User: The target is a VWA containing CoxE family protein from Nitrospirota, or possibly one domain of it: MAPIVPDQTDLESQLGTLLRSGRTAGFSSERFDQCLRLIAQIPSPASQKAWFDLFYEQWTEFARTSDCLQGPLKESFESRLARLRAQIDQQQGRE

The starting binder is a nanobody: QVQLVESGGGLVQPGRSLRLSCAASGYTISLDTVAWYRQAPGKQRELVASITSRLTTVYADSVKGRFTISRDNGKNTVYLQMNSLKPEDTAVYYCNVLIPGYWGQGTQVTVSS

This is the structural model for those sequences.
């Protein structure tokens, strides 16, 4: 198995760990922020979009089923997700 | 024992089509994002296409409009339909489950006159 670009491989490995942990422990503010930061740094646009879509879908399931995520915190997370999605979609030429 | 087995590769002329399959065993992929990567000699492995469990897709710019990723969860399989093949598509194509990071052994696609 040949490596992808070294920096991107490290980002993807860290993301995989965080998202796997999120499936069991949910998304703290810290884990959410870490995922956003790592996704934003992925240099390949197609890879960035793929990881964002996975993160977004996992987040959406967590938000739907979590009693702990309410009100202003949930709205803050959703706003930050929408902003990153718009930036990624602009880079992918989705207008 | 988890296995991802790619098939459907081969030698074809430019302009022709191939359909790759990635069949998973020992692991149910229905809730996971699955991707196709490719690696040509002397080049870095690159993402070609991905599909989430909710069927959201991503394509590399170089294949948009020509390649289509799809999944059949009933068969625990993901497909890559490759139309209008070009010599630049020559590579080993790998199937990957993004989380937890399972990889297939790859299938060779060669596009040459």

Where do they meet?

Reply: On a helical face of the target, where hydrophobic Leu19, Ala46, Ala50, Trp51 and Leu54 lie among basic Arg20, Arg23 and Lys49 and acidic Asp53 and Glu57. Numbering is sequential along each chain, with no antibody scheme. All structures and binding outcomes here are computed, and none has been tested experimentally.

User: The first step edits the binder's Thr33 to His in CDR1 and Val58 to Asn in CDR2. Thr33 rests on target Leu54, and Val58 on target Ala46, Lys49 and Ala50. What happens?

Reply: The variant is predicted to bind far more weakly, with no reliable pose. Histidine may crowd the leucine, or asparagine may fit poorly where branched valine sat.

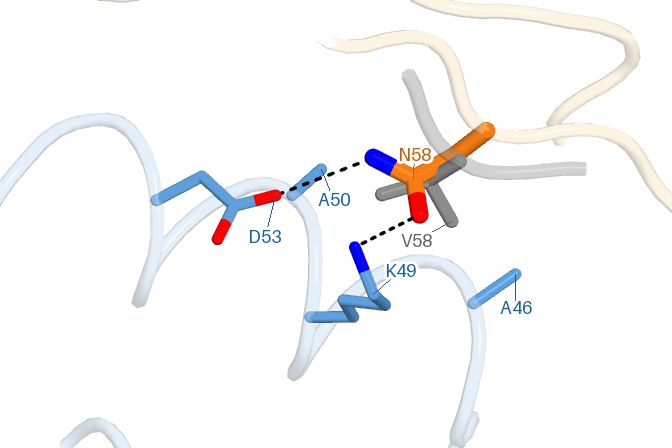
Val58 to Asn near target Ala46, Lys49, Ala50 and Asp53, with the old side chain gray, the new one orange and target residues blue. The close-ups each come from a single predicted structure, whose polar contacts are dashed; the text goes by what most predictions agree on, which may be fewer bonds.

User: What about Thr52 to Tyr and Tyr59 to Leu, in CDR2? Thr52 packs against and hydrogen-bonds to target Glu57, while Tyr59 grazes target Ala46.

Reply: The modelled interface deteriorates sharply, leaving no trustworthy placement. A ring probably cannot reproduce threonine's short hydrogen bond, though either edit could be responsible.

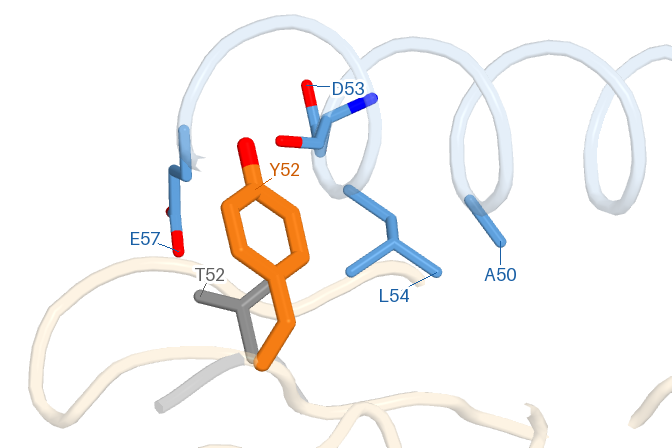
Thr52 to Tyr, laid onto the earlier pose, near target Asp53, Leu54 and Glu57.

User: And Thr52 to Arg with Ser53 to Tyr? Both old residues meet target Glu57, the serine only faintly.

Reply: This pair is predicted to be very harmful, and the pose is uncertain. Arginine complements glutamate in charge, but these long side chains may not fit.

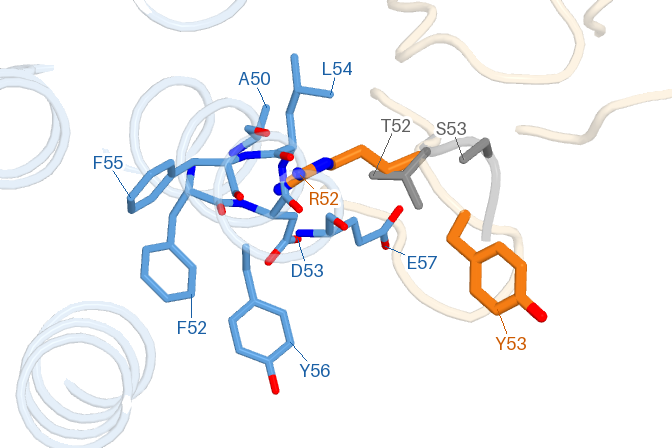
Thr52 to Arg and Ser53 to Tyr, laid onto the earlier pose, near target Asp53, Leu54 and Glu57.

User: Next, Thr33 to Met and, in CDR3, Ile99 to Gln. Both touch target Leu54, and Ile99 also covers target Leu19, Arg20 and Trp51.

Reply: Predicted binding is much weaker, without a dependable pose. Glutamine may cover that patch less well, or methionine may need too much room.

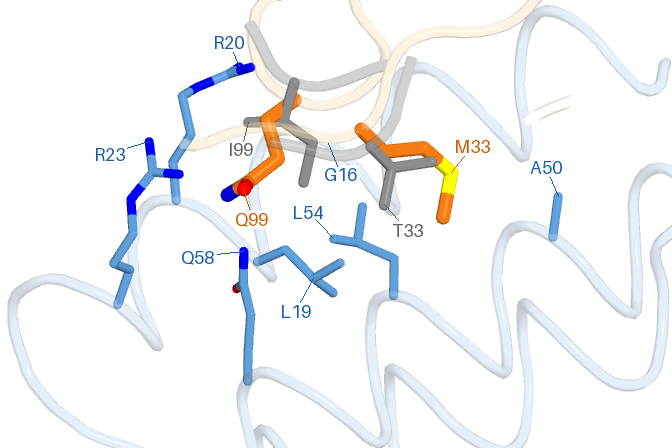
Ile99 to Gln and Thr33 to Met near target Leu19, Arg20 and Leu54.

User: How about Arg54 to Leu and Val58 to Thr? Arg54 packs on target Glu57 and forms a salt bridge with target Glu61; Val58 lies against target Ala46, Lys49 and Ala50.

Reply: The modelled interface improves, and this becomes the working design. Binder Leu54 gives up the salt bridge but still meets Glu57. Thr58 keeps the packing on Ala46 and Lys49 and hydrogen-bonds to target Lys49 and Asp53, while binder Thr57's backbone also bonds to Lys49. Adding a hydroxyl while keeping valine's shape plausibly helps, though the edits are not separated.

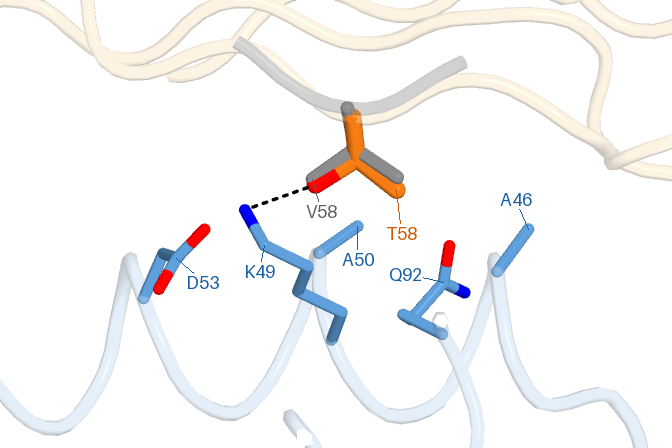
Val58 to Thr near target Ala46, Lys49 and Asp53.

User: From there, Thr33 to Tyr and Ser53 to Arg? Thr33 leans on target Leu54, and Ser53 skims target Glu57.

Reply: These are predicted to bind far more weakly. Tyr33 still meets the leucine, but Arg53 only brushes target Glu57 and Glu61. Binder Leu47 gains packing on target Ser47, and Thr58 on target Ala50. However, Thr52's packing and Thr58's hydrogen bond with target Asp53 go, as does Ile99's contact with target Gly16. The added bulk may shift the binder.

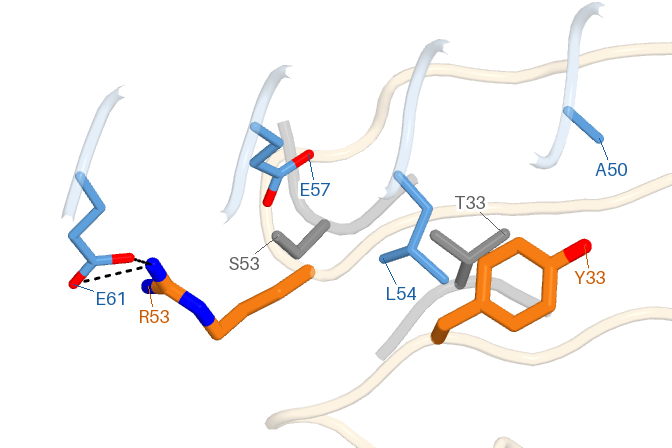
Thr33 to Tyr and Ser53 to Arg near target Leu54, Glu57 and Glu61.

User: What of Tyr59 to Phe alone? The tyrosine lightly touches target Ala46 and Gln92.

Reply: It is predicted to be harmless but brings no clear gain, so Tyr59 stays. Phenylalanine makes the same light contacts, suggesting the hydroxyl matters little. Framework Tyr94 and Trp103 pick up packing on target Val5, without evident benefit.

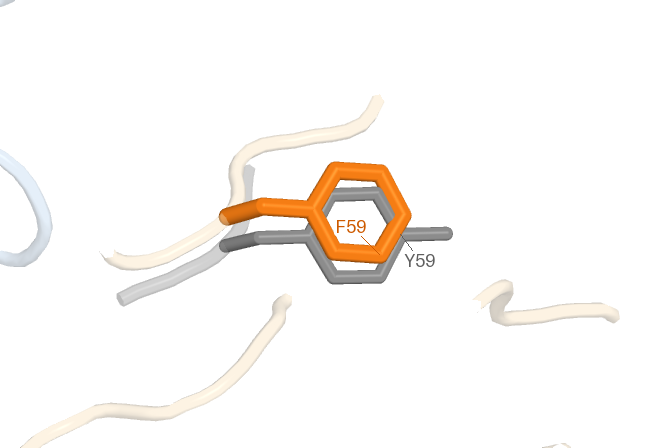
Tyr59 to Phe, with no target residue close enough to be drawn.

User: And Pro100 to Gln, in CDR3? The proline hardly reaches target Arg20.

Reply: That is predicted to be helpful and joins the working design. Gln100 packs on Arg20, binder Ile99's backbone hydrogen-bonds to the same arginine, and binder Leu98 gains target Ala50. Removing proline's ring may let the loop settle closer. This apparently outweighs losing Thr58's bond to target Asp53 and Ile99's packing on target Gly16 and Trp51.

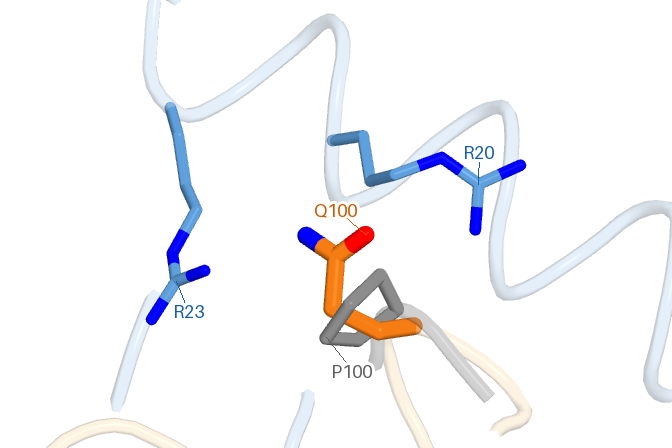
Pro100 to Gln near target Arg20 and Arg23.

User: Thr28 to Ser, in CDR1? Thr28 has no lasting contact with the target.

Reply: Predicted binding is essentially unchanged, and Thr28 is retained. Serine makes no steady contact either, so the missing methyl probably has no role at the interface.

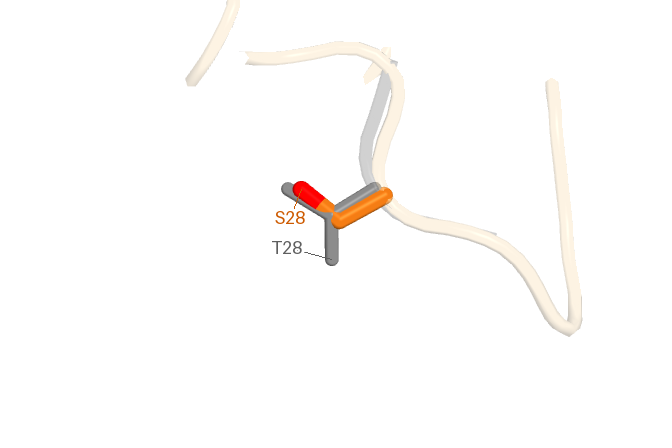
Thr28 to Ser, with no target residue near enough to be drawn.

User: Now the binder's Leu54 to Val and Thr56 to Ser. Leu54 rests on target Glu57; Thr56 hydrogen-bonds to it and packs on target Asp53.

Reply: The modelled interface deteriorates badly. Val54 still meets Glu57, but Ser56 scarcely touches either acidic residue. Threonine's methyl may both supply packing and orient the hydroxyl, although valine could share the blame.

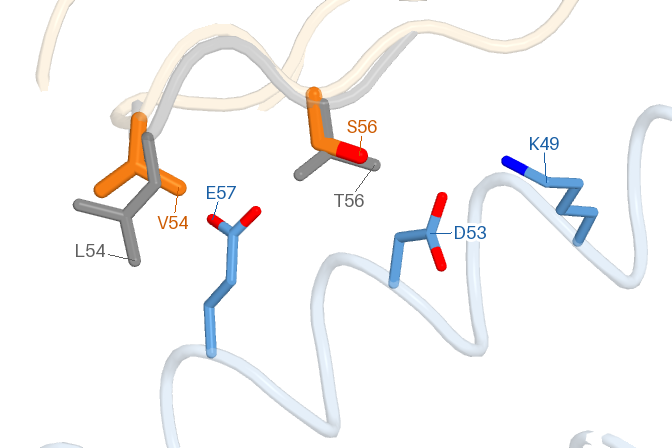
Thr56 to Ser and Leu54 to Val near target Lys49, Asp53 and Glu57.

User: Asp32 to Phe with Thr58 to Asp? Asp32, in CDR1, now just brushes target Arg23 and Leu54. Thr58 packs on target Ala46 and Lys49 and hydrogen-bonds to the lysine.

Reply: Together they are predicted to be very harmful, with no credible pose. Aspartate might pair with Lys49, but it lacks threonine's methyl and brings negative charge near target Asp53. Phenylalanine's bulk may also interfere.

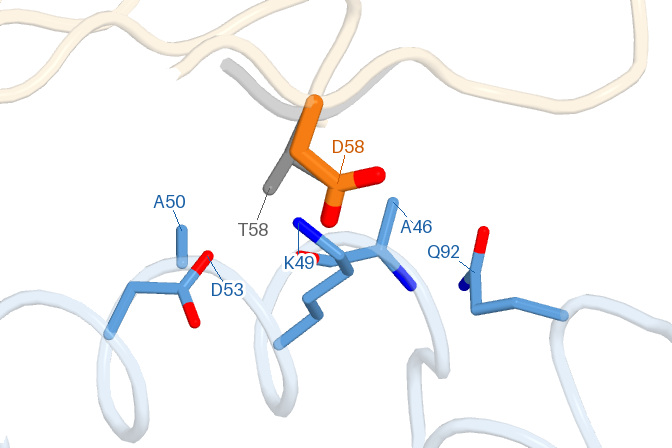
Thr58 to Asp, laid onto the earlier pose, near target Ala46, Lys49 and Asp53.

User: What about Thr52 to Lys and Gln100 to Ser? Thr52 sits against target Asp53 and Glu57, bonding to the latter, and Gln100 lies on target Arg20.

Reply: The variant is predicted to bind much more weakly, and its placement is unreliable. As with arginine at 52, favorable charge may not make up for excess length. Serine may also be too short to cover Arg20.

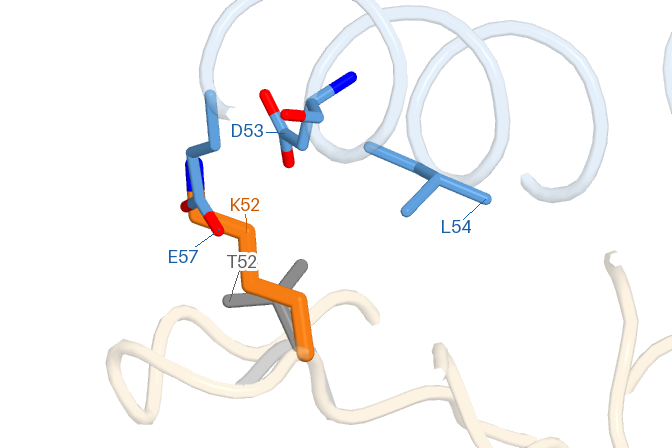
Thr52 to Lys, laid onto the earlier pose, near target Asp53, Leu54 and Glu57.

User: And the binder's Leu54 to Phe with Ile99 to Val? Leu54 meets target Glu57. Ile99 packs on target Leu19, Arg20 and Leu54, its backbone bonded to Arg20.

Reply: Here the modelled interface deteriorates. Both replacements keep those contacts, and binder Asp32 even regains its original salt bridge with target Arg23, so the contacts do not explain the decline.

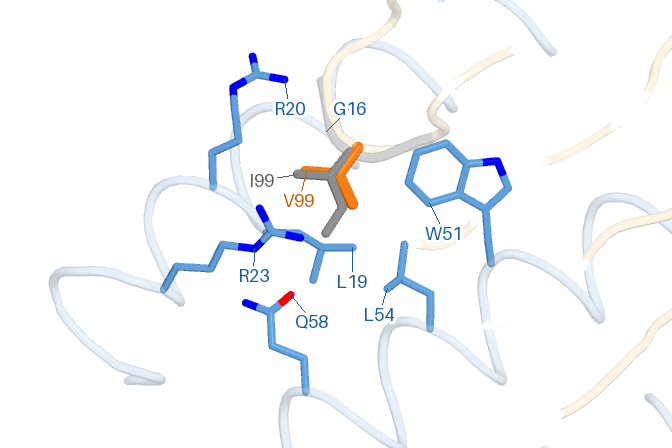
Ile99 to Val near target Leu19, Arg20 and Leu54.

User: Leu98 to Asn and Ile99 to Phe? Leu98 covers target Ala50, Trp51 and Leu54, while Ile99 lies across target Leu19, Arg20 and Leu54.

Reply: Far weaker binding is predicted, and no convincing pose emerges. Asparagine is likely a poor partner for that hydrophobic surface, and a rigid ring may fit badly beside it.

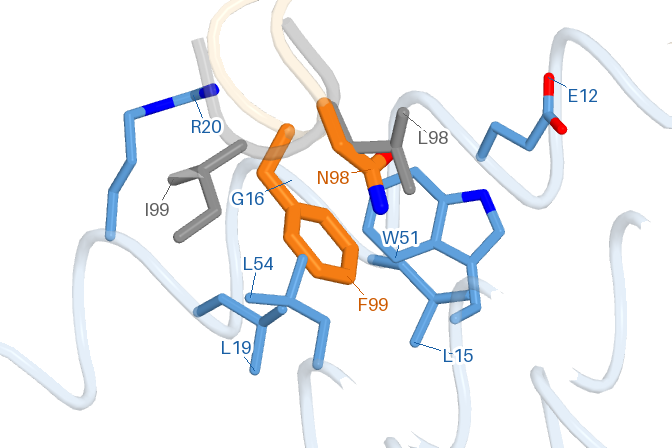
Ile99 to Phe and Leu98 to Asn, laid onto the earlier pose, near target Leu19, Trp51 and Leu54.

User: How about Leu31 to Asp, in CDR1, and Ile99 to Arg? Leu31's backbone hydrogen-bonds to target Arg23, and Ile99 has the contacts just described.

Reply: This variant is predicted to bind more tightly and becomes the working design. Arg99 keeps isoleucine's contacts, adds packing on target Arg23 and hydrogen-bonds to target Gln58. Its long stem seems to cover the patch while its tip reaches a polar partner. Asp31 only grazes Arg23, though it might offset the like charges of the neighboring arginines. Binder Leu98 loses its packing on target Leu54. Neither edit can be credited alone.

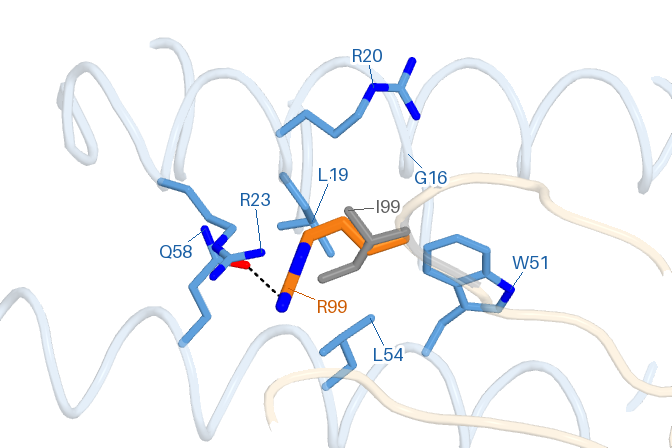
Ile99 to Arg near target Leu19, Arg20, Arg23, Leu54 and Gln58.

User: Thr33 to Met with Thr58 to Lys? Thr33 still rests on target Leu54, and Thr58 on target Ala46 and Lys49, with its hydrogen bond to the lysine.

Reply: The pair is predicted to be very harmful, leaving the pose in doubt. Lysine would put positive charge beside Lys49, and methionine may crowd the leucine.

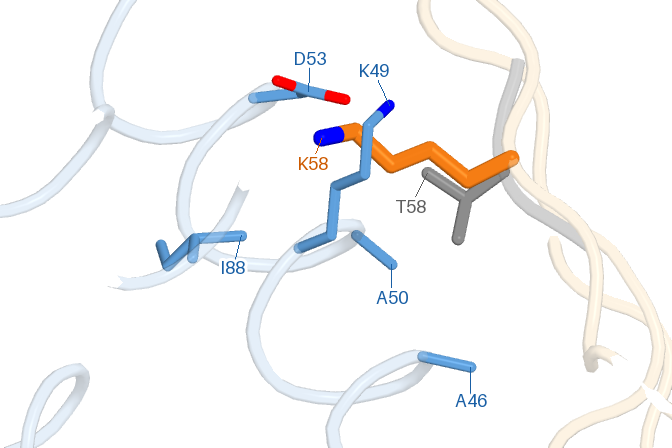
Thr58 to Lys, laid onto the earlier pose, near target Ala46, Lys49 and Asp53.

User: Which design comes out best?

Reply: The one carrying Leu31 to Asp, Arg54 to Leu, Val58 to Thr, Ile99 to Arg and Pro100 to Gln. It has a confidently modelled interface and is predicted to bind far more tightly than the start: QVQLVESGGGLVQPGRSLRLSCAASGYTISDDTVAWYRQAPGKQRELVASITSLLTTTYADSVKGRFTISRDNGKNTVYLQMNSLKPEDTAVYYCNVLRQGYWGQGTQVTVSS

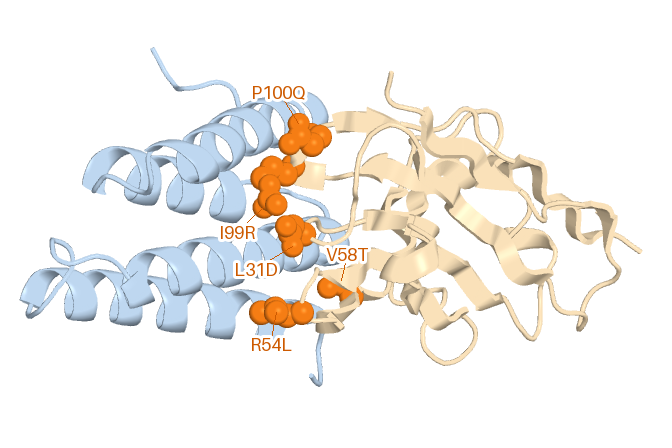
The whole final complex, with the target pale blue, the binder pale orange and side chains that differ from the start as orange spheres.

User: So what does this target want from a binder?

Reply: In CDR2, the predictions favor compact threonines: 52 and 56 against target Asp53 and Glu57, and 58 against target Ala46 and Lys49, each offering packing and a hydrogen bond. Leucine at binder 54 appears sufficient beside Glu57, without a salt bridge.

In CDR3, they favor hydrophobic Leu98 on target Ala50 and Trp51, a long Arg99 spanning target Leu19, Arg20, Arg23 and Leu54 to reach Gln58, and glutamine over proline at 100, against Arg20. In CDR1, small Thr33 suits target Leu54.

They disfavor larger residues at binder 33 and 52, charge at 58, serine at 56 and a polar residue at 98, though all these cautions come from paired edits. Near the target's charged residues, fit seems to matter more than opposite charge alone.